A binder for this virion structural protein faces a mostly polar site, built largely from loops. Threonines and asparagines surround an isoleucine, with an arginine and an aspartate nearby, so the problem is to cover a little greasy surface while satisfying the charges and hydrogen-bonding groups around it. All structures and binding outcomes here are computed predictions, with nothing measured.

The target: MPQSEANKDGISILSAQAVTTSGTSAQSAAFGTQTRMVRLCATQAVYFRVGQNPTAINTDTLLPANTVERVAVKPGWRVAALQVSAGGSLSIAECE

The starting binder, a nanobody: QVQLVESGGGLVQAGGSLRLSCAASGSIGSNNTMGWYRQAPGKQRELVAAINSGGSTGYADSVKGRFTISRDNAKNTVYLQMNSLKPGDTAVYYCNLILRDDDDDVDYWGQGTQVTVSS

Modelled complex:
């Protein structure tokens, strides 16, 4: 097996953040200058939205608890999260 | 520039109903979300209900089955029908409009209207 193809499927994790979720939308810090994707995982279900200055509301994208989602973003964006039923933590890995 | 004008708050006995209205002045475009938040004394402001321009709705668990959000796109007006009111629903209710641009959200807020539910 040529090894060059295996390296193309990897994800470069640059840094990590956590956001405490509640009944009010909370934003992450701005993503770094090399960030093109985020890996999201939450301890409780959340609604989320990515963008320059996002506000999450309960018609936004659902992320079930303990589910990994990879979302394309631009450098300097943020993710916002809002609880579905109970507060928890959203783990964010910034990726290249 | 957008202004939001709320109406319909007041004092009501438990088990009663109120209908809140909020009209947006100015241009709000075709991609926006209108909604209602509430804040009781000593508590954080919480989202109660939201409706996007396509008509999809969302509700806080505490109000599902009792509150109904709707909108009239021709009048740029959002409504909150509040039935089976409880003393725990007492709060200042704020109208919210989010204009959703490509990469950016722009939030507008009303001044708030008091809802008081007596036992």
């Amino acid at each position: 097996m040529p090894q060059s193809e295996a390296n193309k499927d990897g994800i470069s994790i640059l840094s990590a953040q956590a956001v405490t979720t509640s009944g009010t939308s909370a934003q992450s810090a701005a993503f770094g200058t090399q960030t093109r994707m985020v890996r999201l995982c939450a301890t409780q279900a959340v609604y989320f939205r990515v963008g320059q200055n996002p506000t999450a509301i309960n018609t936004d994208t659902l992320l079930p608890a303990n589910t990994v989602e990879r979302v394309a973003v631009k450098p300097g964006w943020r993710v916002a999260a809002l609880q579905v039923s109970a507060g928890g933590s959203l783990s964010i890995a910034e990726c290249e | 520039q957008v202004q939001l004008v709320e109406s319909g708050g007041g004092l009501v006995q438990a088990g009663g109903s109120l209908r809140l209205s909020c009209a947006a002045s100015g241009s709000i475009g075709s991609n926006n979300t209108m909604g209602w938040y509430r804040q009781a004394p000593g508590k954080q402001r919480e989202l109660v209900a939201a409706i996007n321009s396509g008509g999809s709705t969302g509700y806080a668990d505490s109000v599902k089955g009792r509150f109904t959000i709707s909108r009239d796109n021709a009048k740029n007006t959002v409504y909150l029908q509040m039935n089976s009111l409880k003393p725990g629903d007492t709060a200042v209710y704020y109208c919210n409009l989010i204009l959703r641009d490509d990469d950016d959200d722009v939030d507008y807020w009303g001044q708030g209207t008091q809802v008081t539910v007596s036992s």

Numbering runs sequentially along each chain, with no antibody scheme. Mutations are always in the binder, and each variant is built from and compared with the best design so far.

## Position 33

Threonine 33, in CDR1, rests against the target's Ile57. Does mutating it to valine make a stronger or weaker binder? Much stronger, by prediction, and this becomes the best design so far. Valine keeps the contact, and the binder's Ala50 now meets Ile57 too. Trading a hydroxyl for a methyl probably suits that hydrophobic neighbor.

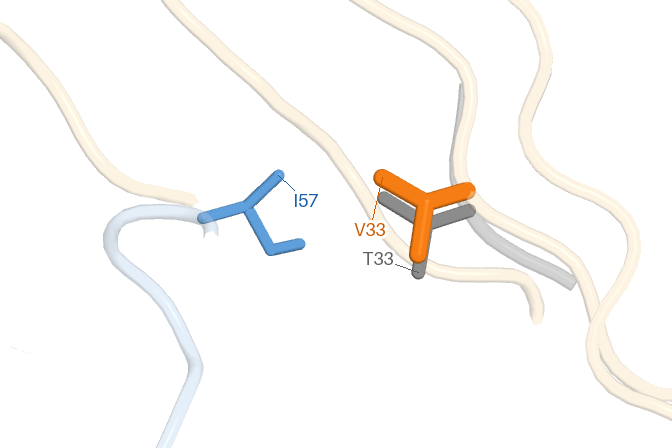
Threonine 33 to valine beside Ile57, with the old side chain gray, the new one orange and the target blue. The close-ups each come from a single predicted structure, whose polar contacts are dashed; only those that persist from model to model count as bonds in the text.

## Position 56

Serine 56, in CDR2, grazes the target's Thr59. Is asparagine here a good or bad idea? Neither: predicted binding holds steady, so serine stays. Asparagine makes the same marginal contact.

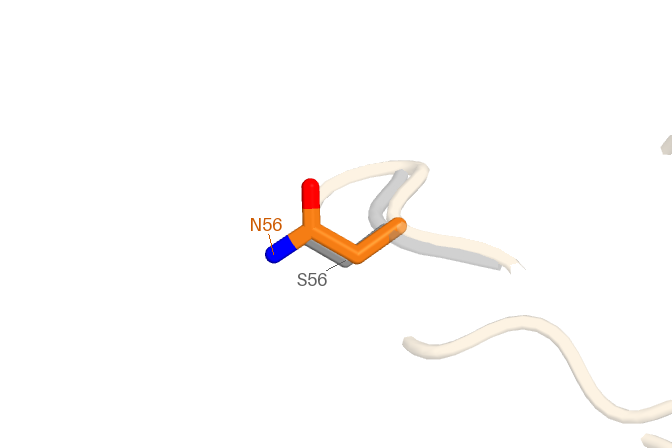
Serine 56 to asparagine, with no target residue near enough to draw.

## Positions 59 and 105

Tyrosine 59 brushes the target's Asn58. Aspartate 105, in CDR3, lies against the target's Arg49 and Pro54, forming a salt bridge with the arginine and a hydrogen bond to the Thr55 backbone. Do tyrosine 59 to arginine and aspartate 105 to glycine improve recognition?

No, predicted recognition worsens sharply, and the binder cannot be placed reliably. Losing the carboxylate is a plausible cause, though either mutation could contribute.

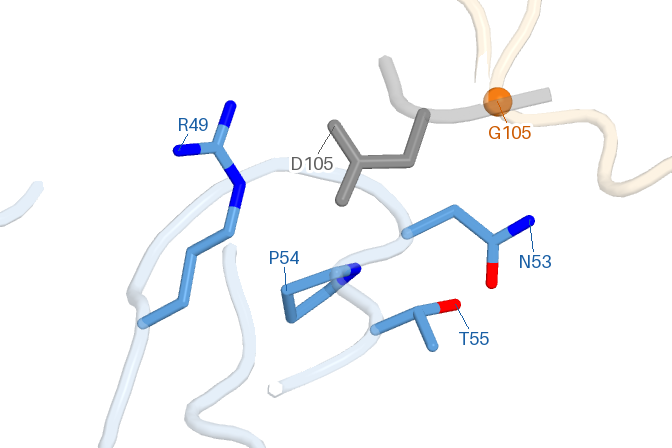
Aspartate 105 to glycine, overlaid on the earlier pose near Arg49, Asn53, Pro54 and Thr55.

## Positions 52 and 100

Asparagine 52 skims the target's Thr59. Arginine 100, in CDR3, forms a salt bridge with the target's Asp60 and a hydrogen bond to the Thr55 backbone, while lying against the like-charged Arg49. Do asparagine 52 to glutamate and arginine 100 to phenylalanine strengthen or weaken the complex?

They weaken it greatly in the prediction, leaving no trustworthy pose. Phenylalanine cannot make arginine's polar bonds, but the glutamate may share the blame.

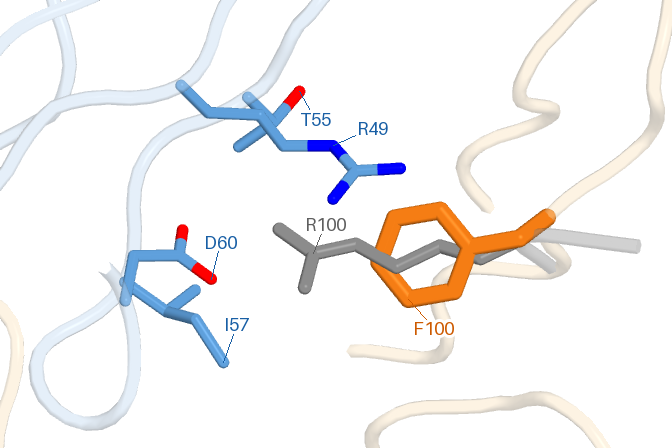
Arginine 100 to phenylalanine, overlaid on the earlier pose near Arg49, Thr55, Ile57 and Asp60.

## Positions 33 and 59

Valine 33 contacts the target's Ile57, and tyrosine 59 just reaches its Asn58. With valine 33 to isoleucine and tyrosine 59 to serine, is the binder stronger or weaker? Weaker, as modeled. Both new residues keep those contacts, but the binder's Ala50 loses Ile57. Isoleucine's extra bulk may push it away, although the serine's effect cannot be separated.

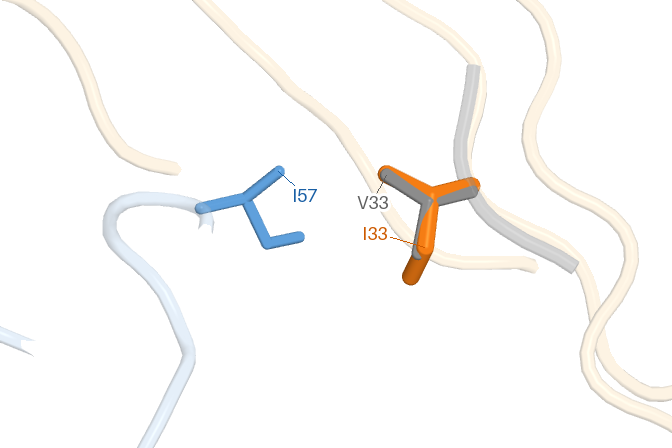
Valine 33 to isoleucine beside Ile57.

## Positions 33 and 103

Valine 33 sits against the target's Ile57. Aspartate 103 leans on the target's Trp77 and shares a backbone hydrogen bond with its Gln52. Are valine 33 to alanine and aspartate 103 to glycine a good or bad idea?

Good: predicted affinity rises, and both carry forward. Alanine only grazes Ile57 and glycine only grazes Gln52, but the binder's Asp104 gains a hydrogen bond to the target's Asn53 backbone. Glycine may let the loop settle differently, though neither mutation is tested alone.

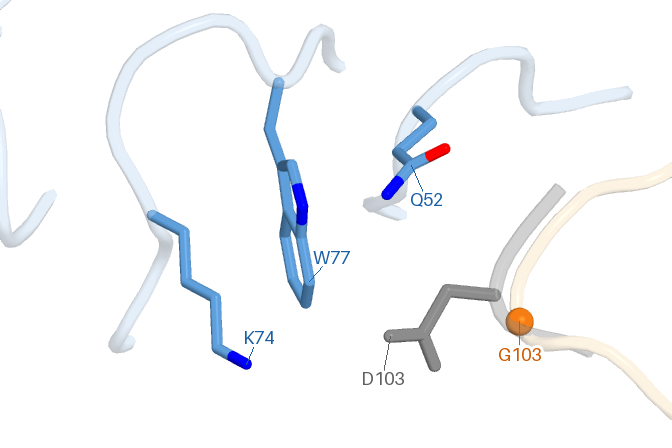
Aspartate 103 to glycine near Gln52, Lys74 and Trp77.

## Position 100

Arginine 100 now touches the target's Ile57 as well as Arg49, Thr55 and Asp60. Does mutating it to tryptophan improve recognition? No, modeled recognition falls steeply, and no dependable pose emerges. This single mutation shows that the position matters, probably because a bulky, neutral ring cannot replace the salt bridge to Asp60.

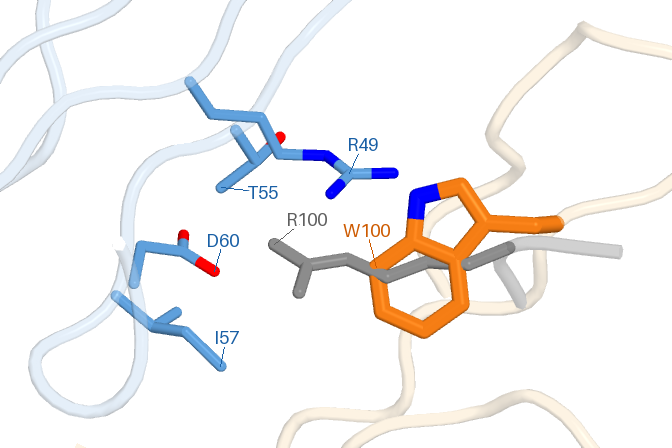
Arginine 100 to tryptophan, overlaid on the earlier pose near Arg49, Thr55, Ile57 and Asp60.

## Positions 100 and 107

Arginine 100 links the target's Asp60 and Thr55, and aspartate 107 also hydrogen-bonds to Thr55. Do arginine 100 to threonine and aspartate 107 to asparagine strengthen or weaken the complex?

The computed complex is far weaker. Asparagine keeps its bond and threonine finds one to the target's Arg49, but the arginine's links disappear, as does the bond from the binder's Asp104 to Asn53. Threonine is probably too short, and lacks the charge, to stand in.

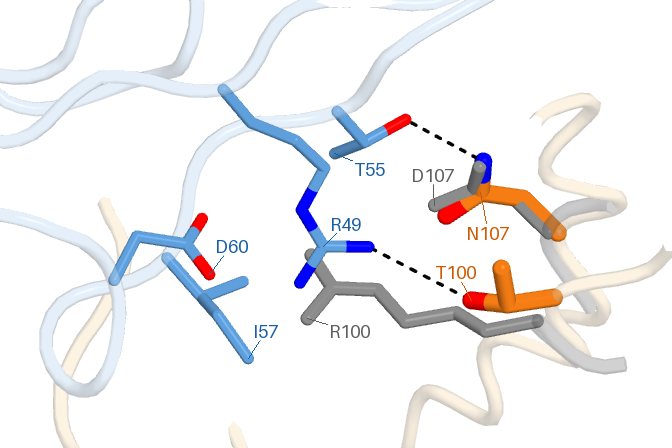
Arginine 100 to threonine and aspartate 107 to asparagine near Arg49, Thr55, Ile57 and Asp60.

## Positions 57 and 100

Threonine 57 lightly touches the target's Thr59, while arginine 100 pairs with its Asp60. Do threonine 57 to serine and arginine 100 to histidine give a stronger or weaker binder? A much weaker one is predicted, with its placement uncertain. Histidine, shorter and usually neutral, is the likelier culprit.

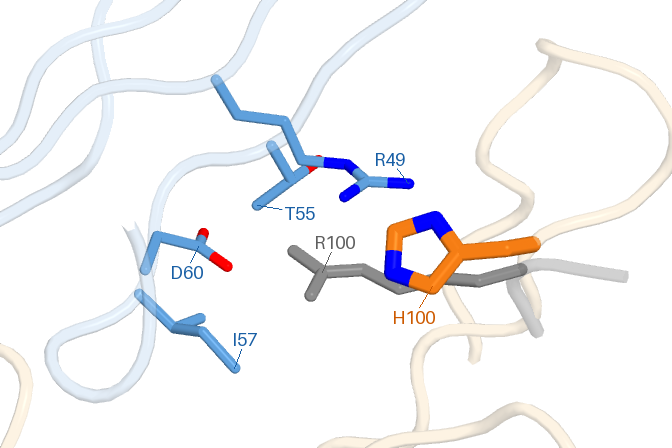
Arginine 100 to histidine, overlaid on the earlier pose near Arg49, Thr55, Ile57 and Asp60.

## Position 107

Aspartate 107 hydrogen-bonds to the target's Thr55. Is mutating it to asparagine, by itself, a good or bad idea? Good: expected affinity rises, making this the best design so far.

The hydrogen bond remains, so the contacts do not explain the gain; shedding a charge from an acidic loop may help. The result also points to threonine 100 as the cause of the earlier pair's decline.

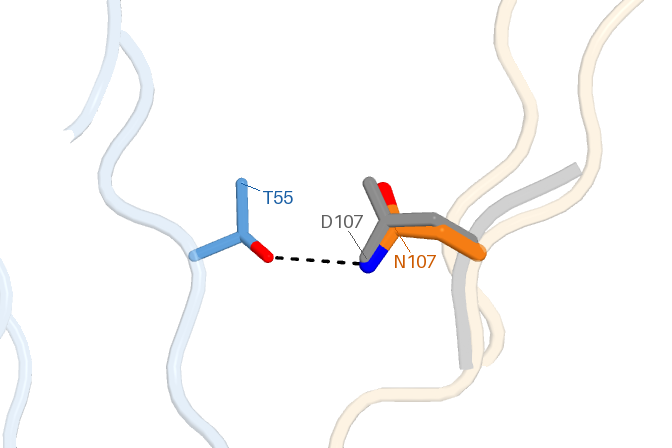
Aspartate 107 to asparagine beside Thr55.

## Positions 100 and 105

Arginine 100 and aspartate 105 form salt bridges with the target's Asp60 and Arg49, respectively. Do arginine 100 to tyrosine and aspartate 105 to glutamate improve recognition? No, it is predicted to be far worse, without a credible pose. Tyrosine removes one charge and glutamate lengthens the other's reach, so both pairings may suffer.

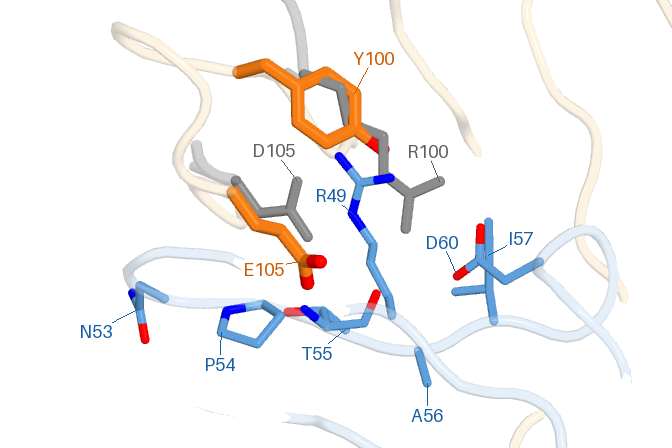
Arginine 100 to tyrosine and aspartate 105 to glutamate, overlaid on the earlier pose near Arg49, Thr55 and Asp60.

## Positions 58 and 100

Glycine 58 skirts the target's Asn58 and Thr59, and arginine 100 reaches its Asp60. Does mutating both to tyrosine strengthen or weaken the complex? It weakens the modeled complex severely, and the pose is unresolved. The lost arginine could suffice, though a ring replacing glycine might also crowd the target.

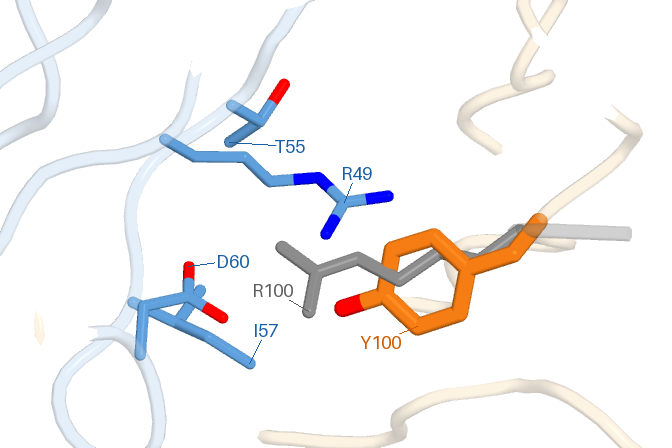
Arginine 100 to tyrosine, overlaid on the earlier pose near Arg49, Thr55, Ile57 and Asp60.

## Position 105

Aspartate 105 engages the target's Arg49, Pro54 and Thr55 backbone. With threonine in its place, is the binder stronger or weaker? Far weaker, by prediction, with no reliable placement. Threonine can hydrogen-bond but carries no charge, which suggests that the salt bridge to Arg49 is important.

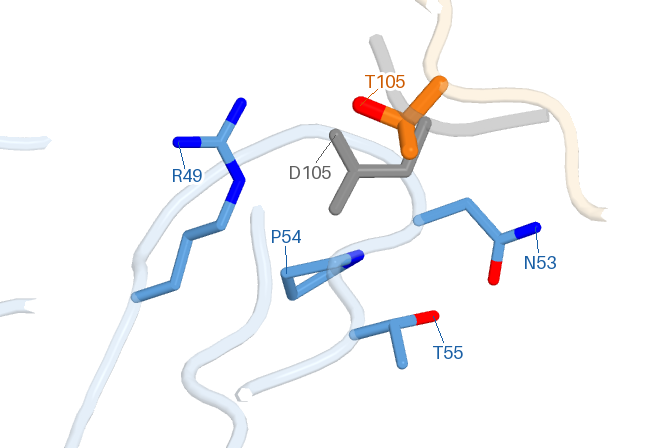
Aspartate 105 to threonine, overlaid on the earlier pose near Arg49, Asn53, Pro54 and Thr55.

## Position 58

Glycine 58 makes only glancing contact with the target's Asn58 and Thr59. Is valine here a good or bad idea? Bad: computed binding drops steeply, and the pose becomes doubtful. There may be no room for a branched side chain, or the backbone may need glycine's flexibility. Light contact does not guarantee that a position is free to change.

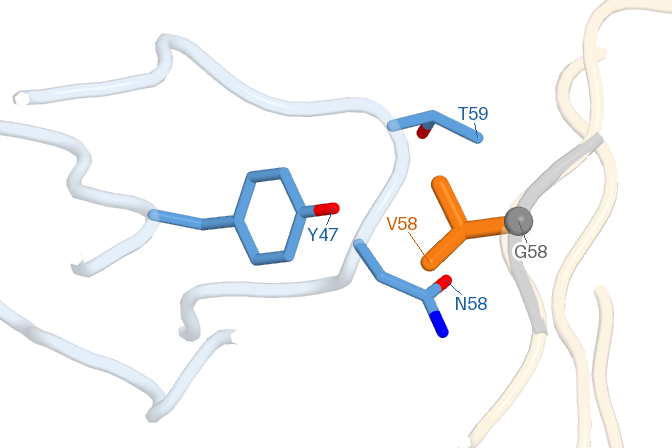
Glycine 58 to valine, overlaid on the earlier pose near Tyr47, Asn58 and Thr59.

## Positions 100 and 104

Arginine 100 bonds to the target's Asp60 and Thr55, while aspartate 104 brushes its Gln52 and Asn53. Do arginine 100 to lysine and aspartate 104 to asparagine improve recognition?

No, predicted recognition is much poorer. Lysine stays near the target's positive Arg49 but makes neither bond, asparagine only skims Asn53, and the binder's Asp105 loses its close fit against Arg49 and Pro54. Arginine's long reach and flat, hydrogen-bonding tip seem to matter beyond charge, although the second mutation clouds that inference.

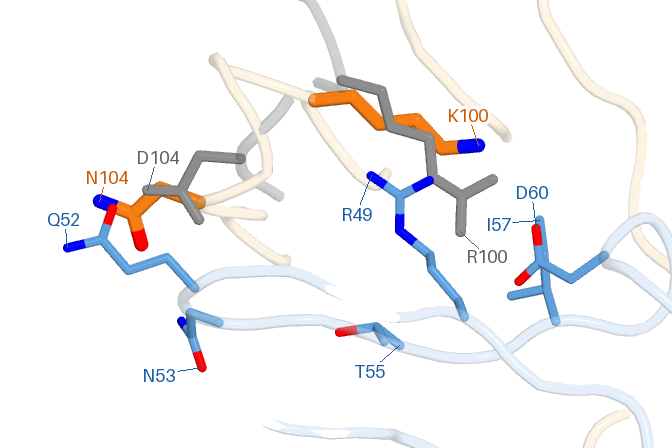
Arginine 100 to lysine and aspartate 104 to asparagine near Arg49, Gln52, Asn53, Thr55, Ile57 and Asp60.

## Position 52

Asparagine 52 just reaches the target's Thr59. Does mutating it to methionine strengthen or weaken the complex? Neither, in the prediction, so asparagine stays. Methionine fits more closely against Thr59, but that contact apparently adds little.

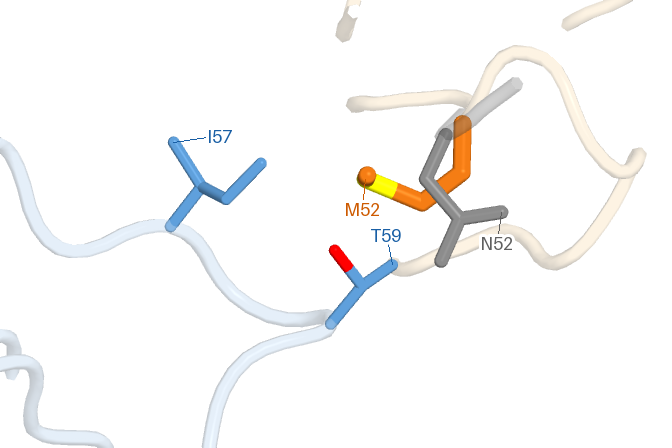
Asparagine 52 to methionine near Ile57 and Thr59.

## Position 57

Threonine 57 grazes the target's Thr59. Does alanine here make a stronger or weaker binder? The two are predicted to be about on par, and threonine is kept. Alanine makes the same faint contact, suggesting that the hydroxyl contributes little.

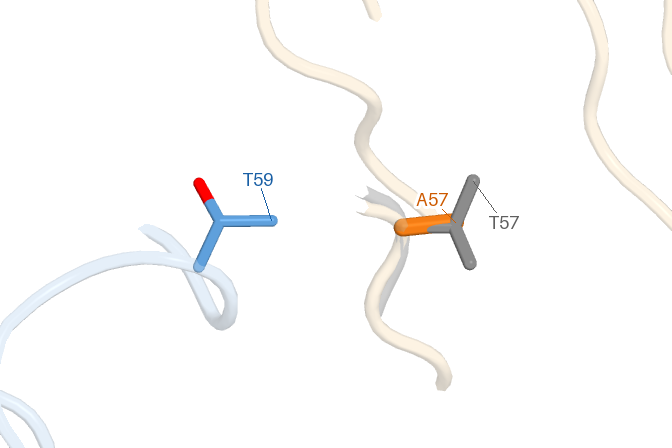
Threonine 57 to alanine beside Thr59.

## Positions 105 and 107

Aspartate 105 pairs with the target's Arg49, and asparagine 107 hydrogen-bonds to its Thr55. Are aspartate 105 to tryptophan and asparagine 107 to histidine a good or bad idea? Bad: predicted binding plunges, and no convincing pose remains. Losing the carboxylate could explain it, though histidine may contribute.

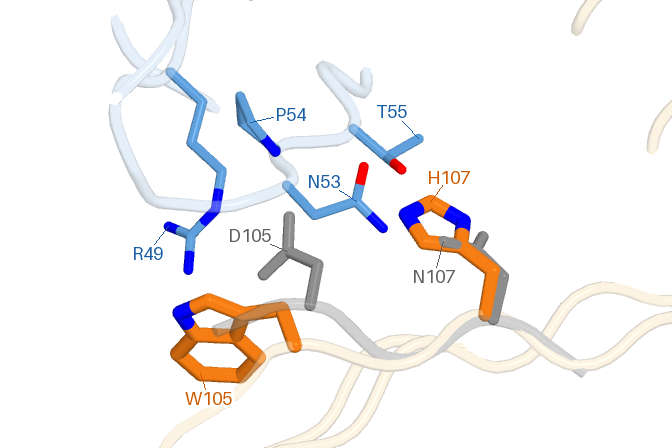
Aspartate 105 to tryptophan and asparagine 107 to histidine, overlaid on the earlier pose near Arg49, Asn53, Pro54 and Thr55.

## Positions 104 and 107

Aspartate 104 skims the target's Gln52 and Asn53, while asparagine 107 bonds to its Thr55. Do aspartate 104 to tryptophan and asparagine 107 to histidine improve recognition?

No, modeled recognition is far worse, despite added contacts. Tryptophan lies against Gln52 and Asn53, and histidine keeps the Thr55 bond while nestling closer. New backbone hydrogen bonds join the binder's Gly103 to Gln52 and Asn53, and its Arg45 to the target's Thr24. However, the binder's Asp105 loses its snug fit against Arg49. That may outweigh the gains, but neither mutation can be singled out.

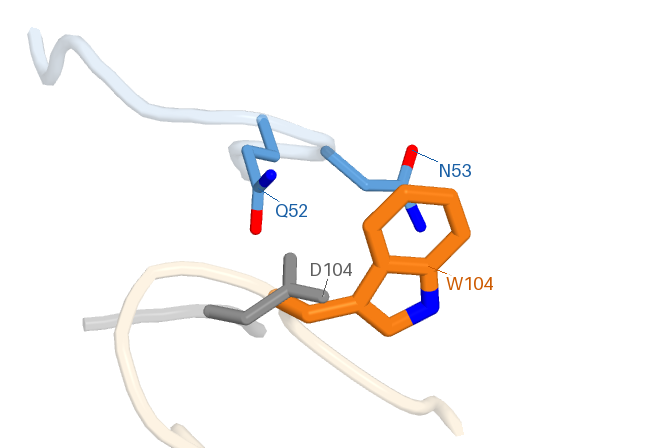
Aspartate 104 to tryptophan beside Gln52 and Asn53.

## What this target wants

The best design overall carries threonine 33 to alanine, aspartate 103 to glycine and aspartate 107 to asparagine. It is predicted to bind far better than the starting nanobody, with a confidently modeled interface.

Its sequence: QVQLVESGGGLVQAGGSLRLSCAASGSIGSNNAMGWYRQAPGKQRELVAAINSGGSTGYADSVKGRFTISRDNAKNTVYLQMNSLKPGDTAVYYCNLILRDDGDDVNYWGQGTQVTVSS

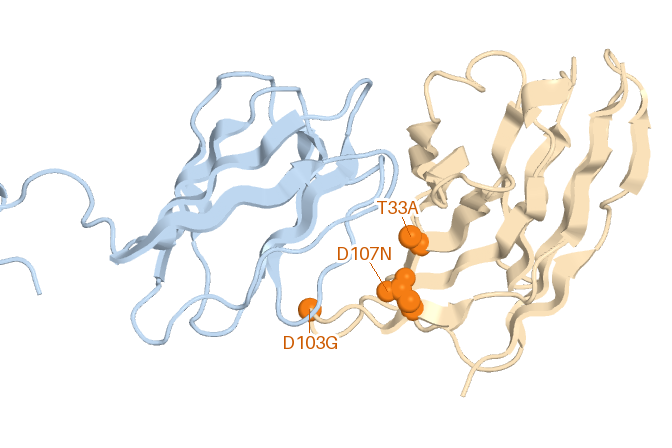
The final complex, with the target pale blue, the binder pale orange and the side chains that differ from the start as orange spheres.

Above all, the predictions favor two opposite charges in CDR3: Arg100 facing the target's Asp60, and Asp105 facing its Arg49, both hydrogen-bonding to the Thr55 backbone. Every variant that replaces either fares far worse. A neutral asparagine at binder position 107 is preferred to aspartate for bonding to Thr55.

Near the target's Ile57, they favor a small nonpolar residue at binder position 33, with alanine doing best when accompanied by glycine 103. The binder's Leu47 and Ala50 also cover Ile57, its Ile98 rests on Thr55, and framework residues reach the target's Gly23, Thr24 and Ser85, though none of these supporting residues is varied.

Binder positions 52, 56 and 57 each tolerate a single substitution without predicted gain. The predictions argue for keeping glycine 58, and against trading the two salt bridges for aromatic bulk or assuming that more contact means tighter binding.